# Nanobody swaps against a Bifidobacterium Clp protease

The target is an ATP-dependent serine Clp protease from Bifidobacterium, possibly a single domain of it.

Target sequence: MTKNTVMPCAADFESWTQEDEDKALEAAAEQMKVKHLIKDGSVWFLAPHGHIYKLPLALSIDDFARLSDLQSDTEQIQALKDMLTSFAGKDAVRQLAKEPVMVPMNILTDYGEIISKMQGADLGKSSASASSYAANMATE

Starting nanobody, numbered sequentially along the chain: EVQLVESGGGLVQAGGSLRLSCVASGITISSHALAWYRQPPGNERDWVATIIGSSTYYADSVKGRFTVSRDNAKNTLYLQMNSLEPEDTATYYCWDFDDGIWGQGTLVTVSS

This is the structural model for those sequences.
Amino acid sequence: MTKNTVMPCAADFESWTQEDEDKALEAAAEQMKVKHLIKDGSVWFLAPHGHIYKLPLALSIDDFARLSDLQSDTEQIQALKDMLTSFAGKDAVRQLAKEPVMVPMNILTDYGEIISKMQGADLGKSSASASSYAANMATE
Amino acid sequence: EVQLVESGGGLVQAGGSLRLSCVASGITISSHALAWYRQPPGNERDWVATIIGSSTYYADSVKGRFTVSRDNAKNTLYLQMNSLEPEDTATYYCWDFDDGIWGQGTLVTVSS
């Protein structure tokens, strides 16, 4: 199998198939997934390119109400930025602003699930196993 | 008390190499997630590289040229910088994600 050129030409555009597109989109989505673990009262999110974003495990009543009341993705991302500023500082938010939008959306999804488990789960089951590699091996 | 102290900065010609060090005290770096950031003159601090456990990650602008590593015996984080370009001119900081602590920075100037 001979490798093609690294830069596209006109023929590359004309030969592009739906199968090529589906594969490219799947690969892009995989490149935007985050991993997480729970350590020292924080949830640590590892972005695909390697930056880490820390958020508190124990939310204040105000932070919880703010996140729970939001209906739009834009409002949720702004709430994430505000919490990250308070908890981790401005440099973290600046790096988050450079991420593809699916990265903060994936953080919000995982964070919401973790916080929901805290509200509904018995304390005895929420420990070290949630920080394990196995949690990141589970695909949806 | 946790302290991070960077060193190894200086003036270097484009295409050259430099190794930065970050000596940690008050922590054992092998159990922490650590990073390098840089602040170009007149600009904000940008992420450069992360090391966590045995995994390393790099910003696109430095991938293939920079290598982050650590020496647990010396409690020291390193940044090996090769093929330096003028846009790499910045103050370089080490960062400890676990404690939220910055070092004081070390200046790297890359001349053409």
């Amino acid at each position: 199998m001979t490798k093609n050129t690294v830069m596209p030409c006109a023929a590359d555009f004309e030969s592009w198939t739906q199968e090529d597109e589906d594969k490219a989109l799947e690969a892009a989505a995989e490149q935007m997934k985050v991993k997480h673990l729970i350590k020292d009262g924080s949830v640590w999110f590892l972005a695909p390119h390697g930056h880490i974003y820390k958020l508190p495990l124990a939310l204040s009543i105000d932070d919880f109400a703010r996140l729970s009341d939001l209906q739009s993705d834009t409002e949720q991302i702004q709430a994430l930025k505000d919490m990250l500023t308070s908890f981790a500082g401005k440099d973290a938010v600046r790096q988050l602003a450079k991420e593809p939008v699916m990265v903060p959306m994936n953080i919000l999804t995982d964070y919401g699930e973790i916080i929901s488990k805290m509200q509904g789960a018995d304390l005895g089951k929420s420990s070290a196993s949630a920080s394990s590699y196995a949690a990141n091996m589970a695909t949806e | 008390e946790v302290q991070l102290v960077e060193s190894g900065g200086g003036l270097v010609q484009a295409g050259g190499s430099l190794r930065l060090s970050c000596v940690a005290s008050g922590i054992t770096i092998s159990s922490h997630a650590l990073a390098w950031y840089r602040q170009p003159p007149g600009n904000e601090r940008d992420w450069v590289a992360t090391i966590i456990g045995s995994s390393t990650y790099y910003a696109d602008s430095v991938k293939g040229r920079f290598t982050v590593s650590r020496d647990n015996a010396k409690n020291t984080l390193y940044l090996q910088m090769n093929s330096l370009e003028p846009e790499d001119t910045a103050t370089y900081y080490c960062w400890d994600f676990d404690d939220g602590i910055w070092g004081q920075g070390t200046l790297v100037t890359v001349s053409s």

The structures here are computed rather than measured, and every statement about binding is a prediction drawn from a modeled interface.

## T50L

Can leucine replace the binder's T50, a CDR2 residue that hydrogen-bonds to the backbone of target G50?

The candidate comes out far behind the starting design in the prediction, with no reliable placement on the target. Leucine is bulkier and has no hydroxyl, so it probably crowds the target's strand while giving up the hydrogen bond.

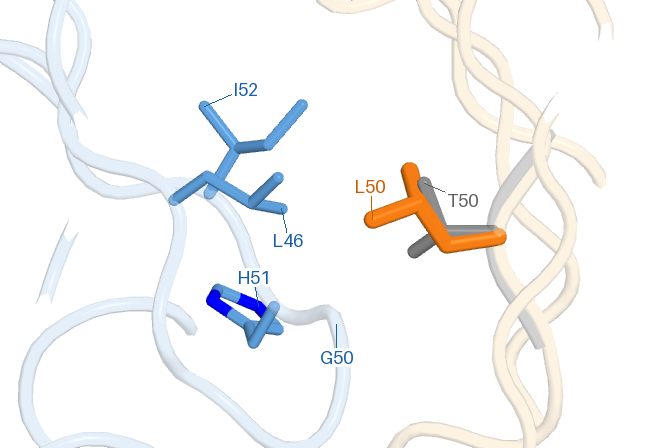
T50L is laid onto the earlier design's pose near target L46, G50, H51 and I52, with the old side chain gray, the new one orange and target residues blue. In every panel, a dashed line is a polar contact in that particular model; the text follows the consensus of the predictions, so the two can differ.

## Y58F

The binder's Y58, also in CDR2, only grazes target H49. What happens when it becomes phenylalanine?

Predicted binding is stronger, and Y58F joins the running best. Phenylalanine brushes H49 just as lightly, so the contacts do not explain the gain.

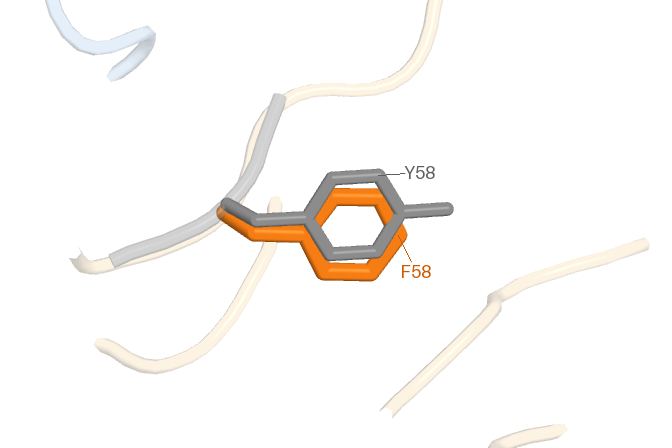
Y58F is shown in close-up, with no target residue near enough to be drawn.

## Y57N

Next door, the binder's Y57 rests against target L46, H49 and G50. How does a small, polar asparagine fare here?

It falls far behind the running best in the prediction, and the model finds no dependable binding position. Asparagine likely covers too little of the surface that the tyrosine ring spans.

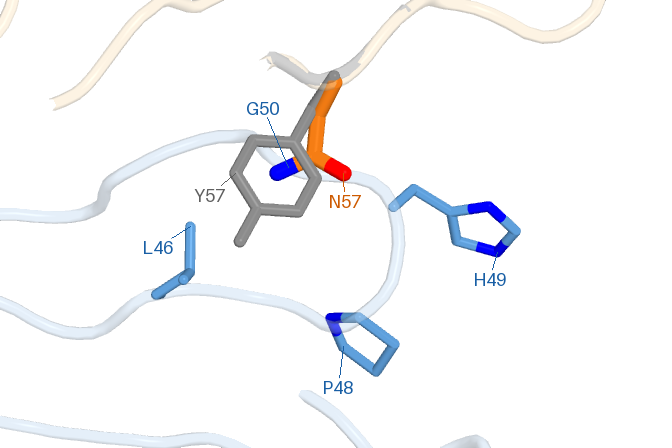
Y57N is laid onto the earlier design's pose beside target L46, P48, H49 and G50.

## Y57L

Does hydrophobic leucine suit the patch of target L46, H49 and G50 that the binder's Y57 covers?

Predicted binding is much weaker, again without a trustworthy pose. Hydrophobicity alone seems insufficient, perhaps because branched leucine lacks the reach and flat face of a ring.

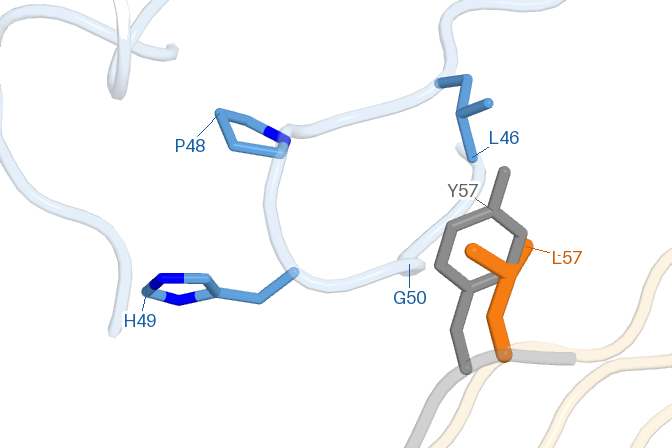
Y57L appears with target L46, P48, H49 and G50.

## G100Q

In CDR3, the binder's G100 makes no lasting contact with the target. What does glutamine do in its place?

This candidate comes out ahead in the prediction, and G100Q is carried forward alongside Y58F. Glutamine hydrogen-bonds to the backbone of target F87 and lies against A88, both helical residues. The gain plausibly comes from spanning a gap that glycine, having no side chain, leaves open.

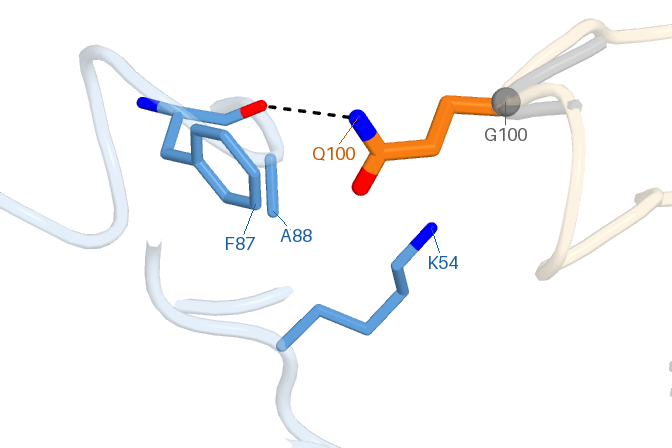
G100Q is shown near target K54, F87 and A88.

## Y57Q

Glutamine is longer than asparagine or leucine. Can it take over the binder's Y57 contacts with target L46, H49 and G50?

The prediction puts it far behind the running best, and its placement is uncertain. A flexible polar chain is probably a poor substitute for a broad, rigid ring, even with added length.

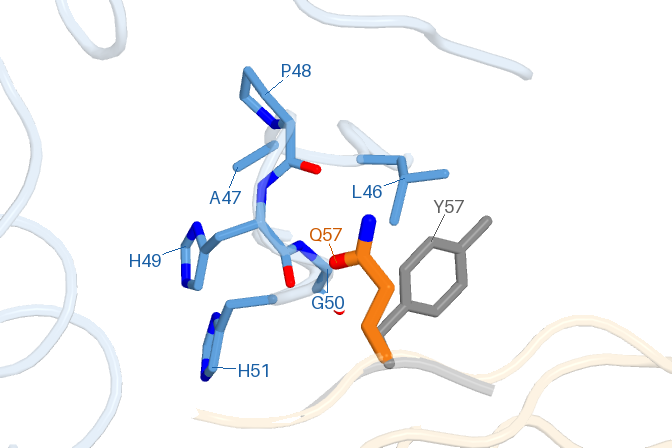
Y57Q is laid onto the earlier design's pose among target L46, A47, P48, H49, G50 and H51.

## F97H

The binder's F97, in CDR3, presses against target W44 and I52, while its backbone hydrogen-bonds to target K54. How does histidine compare?

Predicted binding is weaker, so phenylalanine stays. Histidine keeps the same contacts, which leaves the loss without a direct explanation. Its smaller, more polar ring may be a poorer match for the hydrophobic faces of tryptophan and isoleucine.

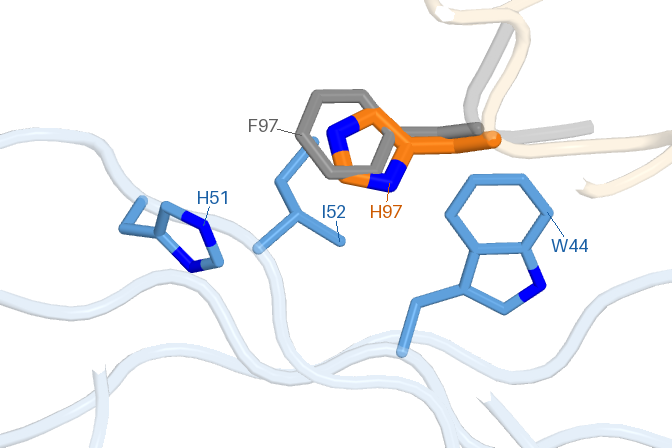
F97H is shown against target W44, H51 and I52.

## Q100I

The binder's Q100 hydrogen-bonds to the backbone of target F87 and touches A88. What if it becomes isoleucine?

The candidate comes out behind in the prediction. Isoleucine nestles against target K54 and A88 but cannot form the hydrogen bond to F87, and the added packing apparently does not repay that loss.

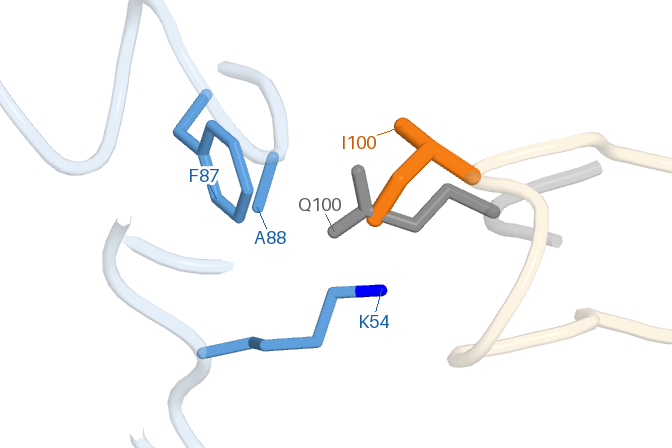
Q100I appears beside target K54, F87 and A88.

## F97M

Can methionine fill the place of the binder's F97, with its packing against target W44 and I52 and its backbone bond to K54?

Predicted binding drops sharply, and no convincing pose emerges. Methionine is hydrophobic but flexible and ringless. Since histidine at least holds the contacts, an aromatic shape appears to matter here.

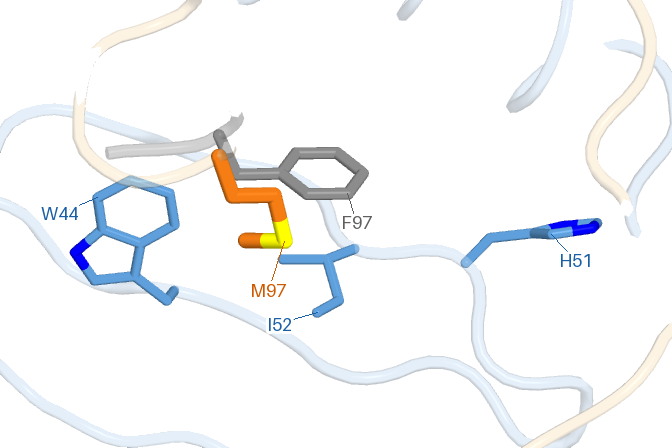
F97M is drawn with target W44, H51 and I52.

## Q100R

Arginine is another long hydrogen-bond donor. How does it do in place of the binder's Q100, which bonds to target F87's backbone and lies against A88?

It trails the running best in the prediction. Arginine keeps the hydrogen bond and packs against F87 instead of A88, but it brings a positive charge close to target K54. Repulsion between the two is a likely cost that neutral glutamine avoids.

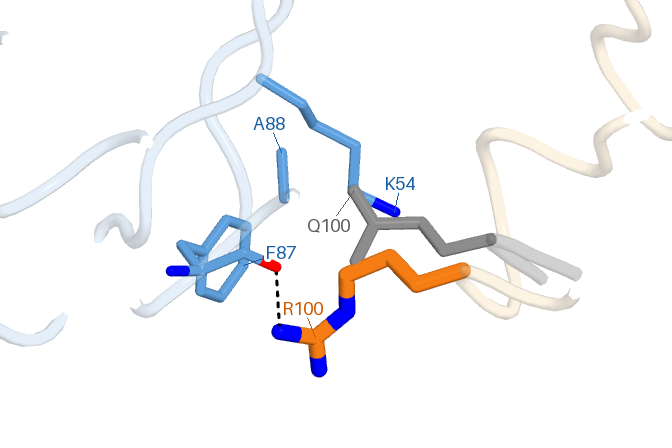
Q100R is shown near target K54, F87 and A88.

## A33N

In CDR1, the binder's A33 sits against target W44. What follows from a swap to asparagine?

Predicted binding is far weaker, and the model cannot place the candidate with confidence. Alanine's methyl group probably fits snugly against the tryptophan, leaving little room for a larger, polar amide.

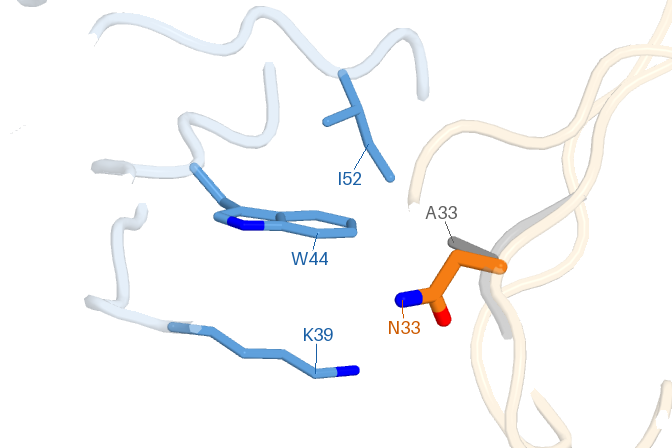
A33N is laid onto the earlier design's pose by target K39, W44 and I52.

## D98P

The binder's D98, in CDR3, forms a salt bridge with target K39, packs against W44 and hydrogen-bonds through its backbone to K54. It also lies near the like-charged target D40. How does proline fare?

This candidate lands far behind in the prediction, without a settled pose. Proline removes the charge, has no backbone NH and restricts the loop's shape, and any of these could contribute.

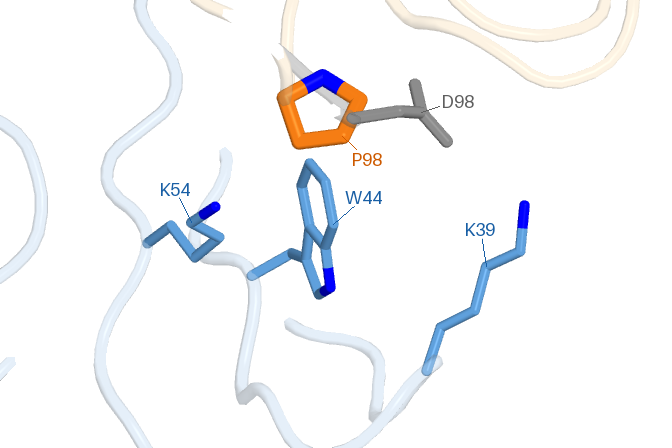
D98P appears with target K39, W44 and K54.

## W95L

At the base of CDR3, the binder's W95 makes only glancing contact with target A88. Can leucine stand in for it?

Predicted binding is much weaker, and no reliable complex is found. So faint a contact does not account for the loss. The large tryptophan may instead brace the nanobody's own structure and position CDR3.

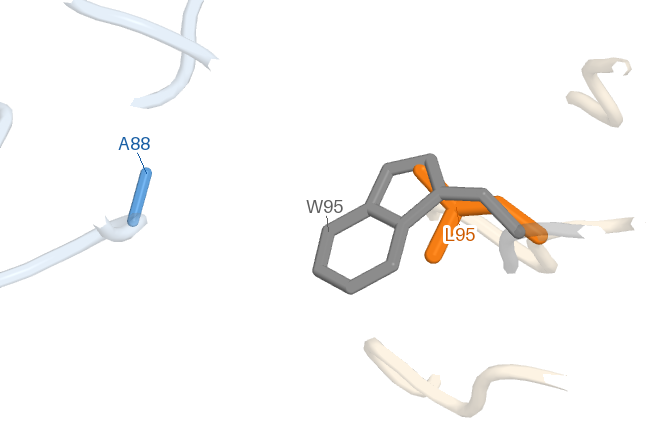
W95L is shown next to target A88.

## D98Q

The binder's D98 pairs with target K39, sits near D40 and contacts W44 and K54. What does a neutral glutamine change?

The prediction places it far behind the running best, with its position on the target unresolved. Glutamine retains a normal backbone NH but cannot form a salt bridge, which points to the missing charge as a problem shared with proline.

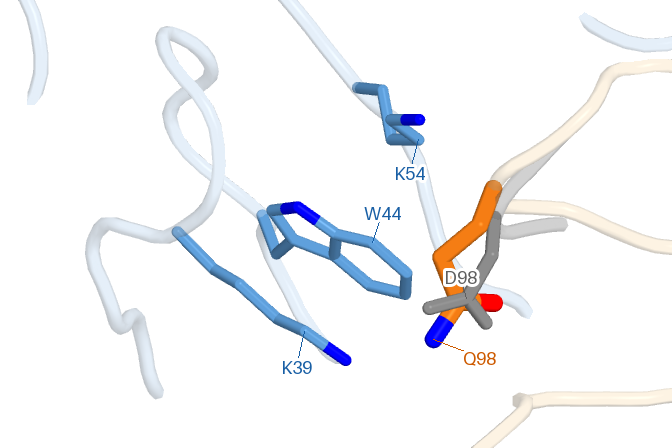
D98Q is laid onto the earlier design's pose near target K39, W44 and K54.

## F97Y

The binder's F97 packs against target W44 and I52 and makes a backbone bond to K54. What is the effect of adding a hydroxyl to its ring?

Predicted binding is stronger, and F97Y joins Y58F/G100Q in the running best. Tyrosine keeps those contacts and adds a hydrogen bond to the backbone of target I52. It seems to preserve the six-membered ring that histidine and methionine lack while gaining a polar anchor on the strand.

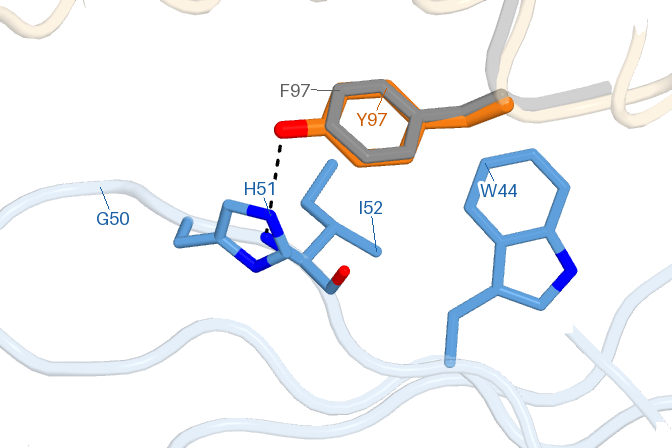
F97Y is drawn against target W44, G50, H51 and I52.

## D98T

Threonine is close to aspartate in size. Can it replace the binder's D98, which bridges to target K39, lies near D40 and contacts W44 and K54?

It comes out far behind in the prediction. Threonine still touches W44 and keeps the backbone bond to K54, but the salt bridge disappears, and the binder's Y97 loses its packing against W44. As with proline and glutamine, losing the attraction to K39 appears to outweigh any relief from repulsion by D40.

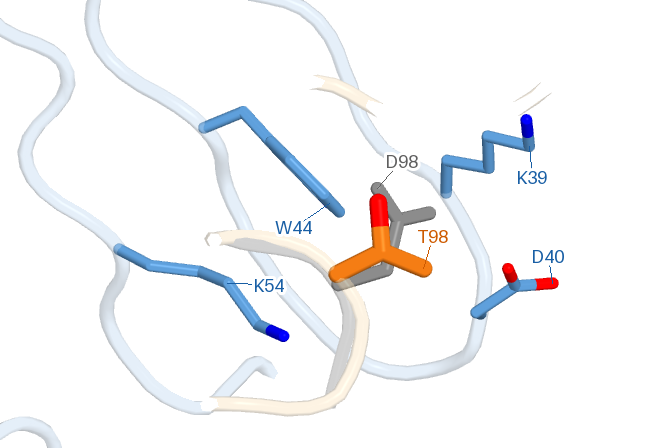
D98T appears among target K39, D40, W44 and K54.

## Y57V

How does compact, branched valine do where the binder's Y57 meets target L46, H49 and G50?

Predicted binding is far weaker than for the running best, and the pose is unreliable. Valine is probably too short to cover the patch. All the replacements tried here, polar or hydrophobic, lack tyrosine's ring and hydroxyl, so the roles of those features cannot be separated.

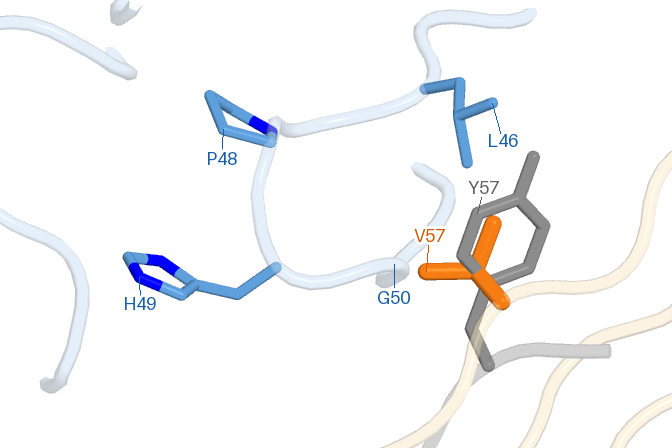
Y57V is shown with target L46, P48, H49 and G50.

## Y58F/F97Y/G100Q

The best design overall carries Y58F/F97Y/G100Q. Its predicted binding is much stronger than that of the starting design, though the modeled interface is only moderately confident.

Final sequence: EVQLVESGGGLVQAGGSLRLSCVASGITISSHALAWYRQPPGNERDWVATIIGSSTYFADSVKGRFTVSRDNAKNTLYLQMNSLEPEDTATYYCWDYDDQIWGQGTLVTVSS

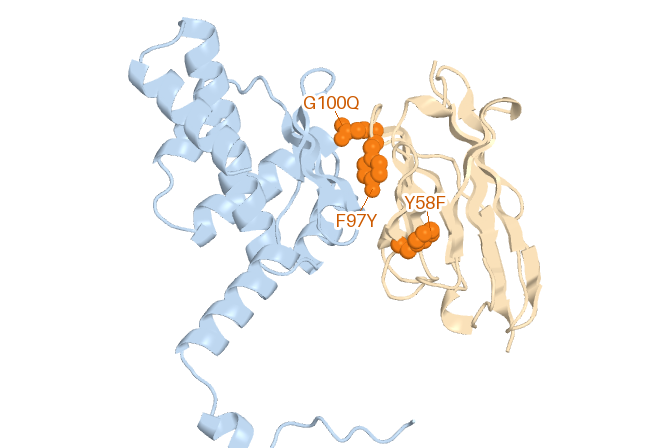
The whole final complex shows the target in pale blue and the binder in pale orange, with side chains that differ from the start as orange spheres.

## What this target wants from a binder

Along the target's strands, the predictions favor aromatic rings and well-placed polar groups. Tyrosine is preferred at binder position 57, over target L46, H49 and G50, and at position 97, where it packs against target W44 and I52 and bonds to the I52 backbone. The binder's small A33 suits target W44, its T50 supplies a hydroxyl to the target's G50 backbone, and its acidic D98 pairs with target K39. Toward helical F87 and A88 of the target, binder position 100 does best with glutamine, a neutral hydrogen-bond donor. The binder's F58 and W95 are also favored, although they hardly reach the target.

The framework carries the rest of the modeled interface, though no swap tests it. The binder's acidic E44 and D46 pair with target R94, D46 also pairs with K98, and binder R45 pairs with target D91. The binder's Y37 hydrogen-bonds to target H51, its W47 covers target H49, G50, H51 and Q95, and its W102 rests against target D91.

On the binder, the predictions argue against removing the rings at 57, 95 or 97, enlarging the side chains at 33 or 50, and neutralizing D98. They also disfavor trading glutamine at 100 for a purely hydrophobic side chain or for a positive charge beside target K54.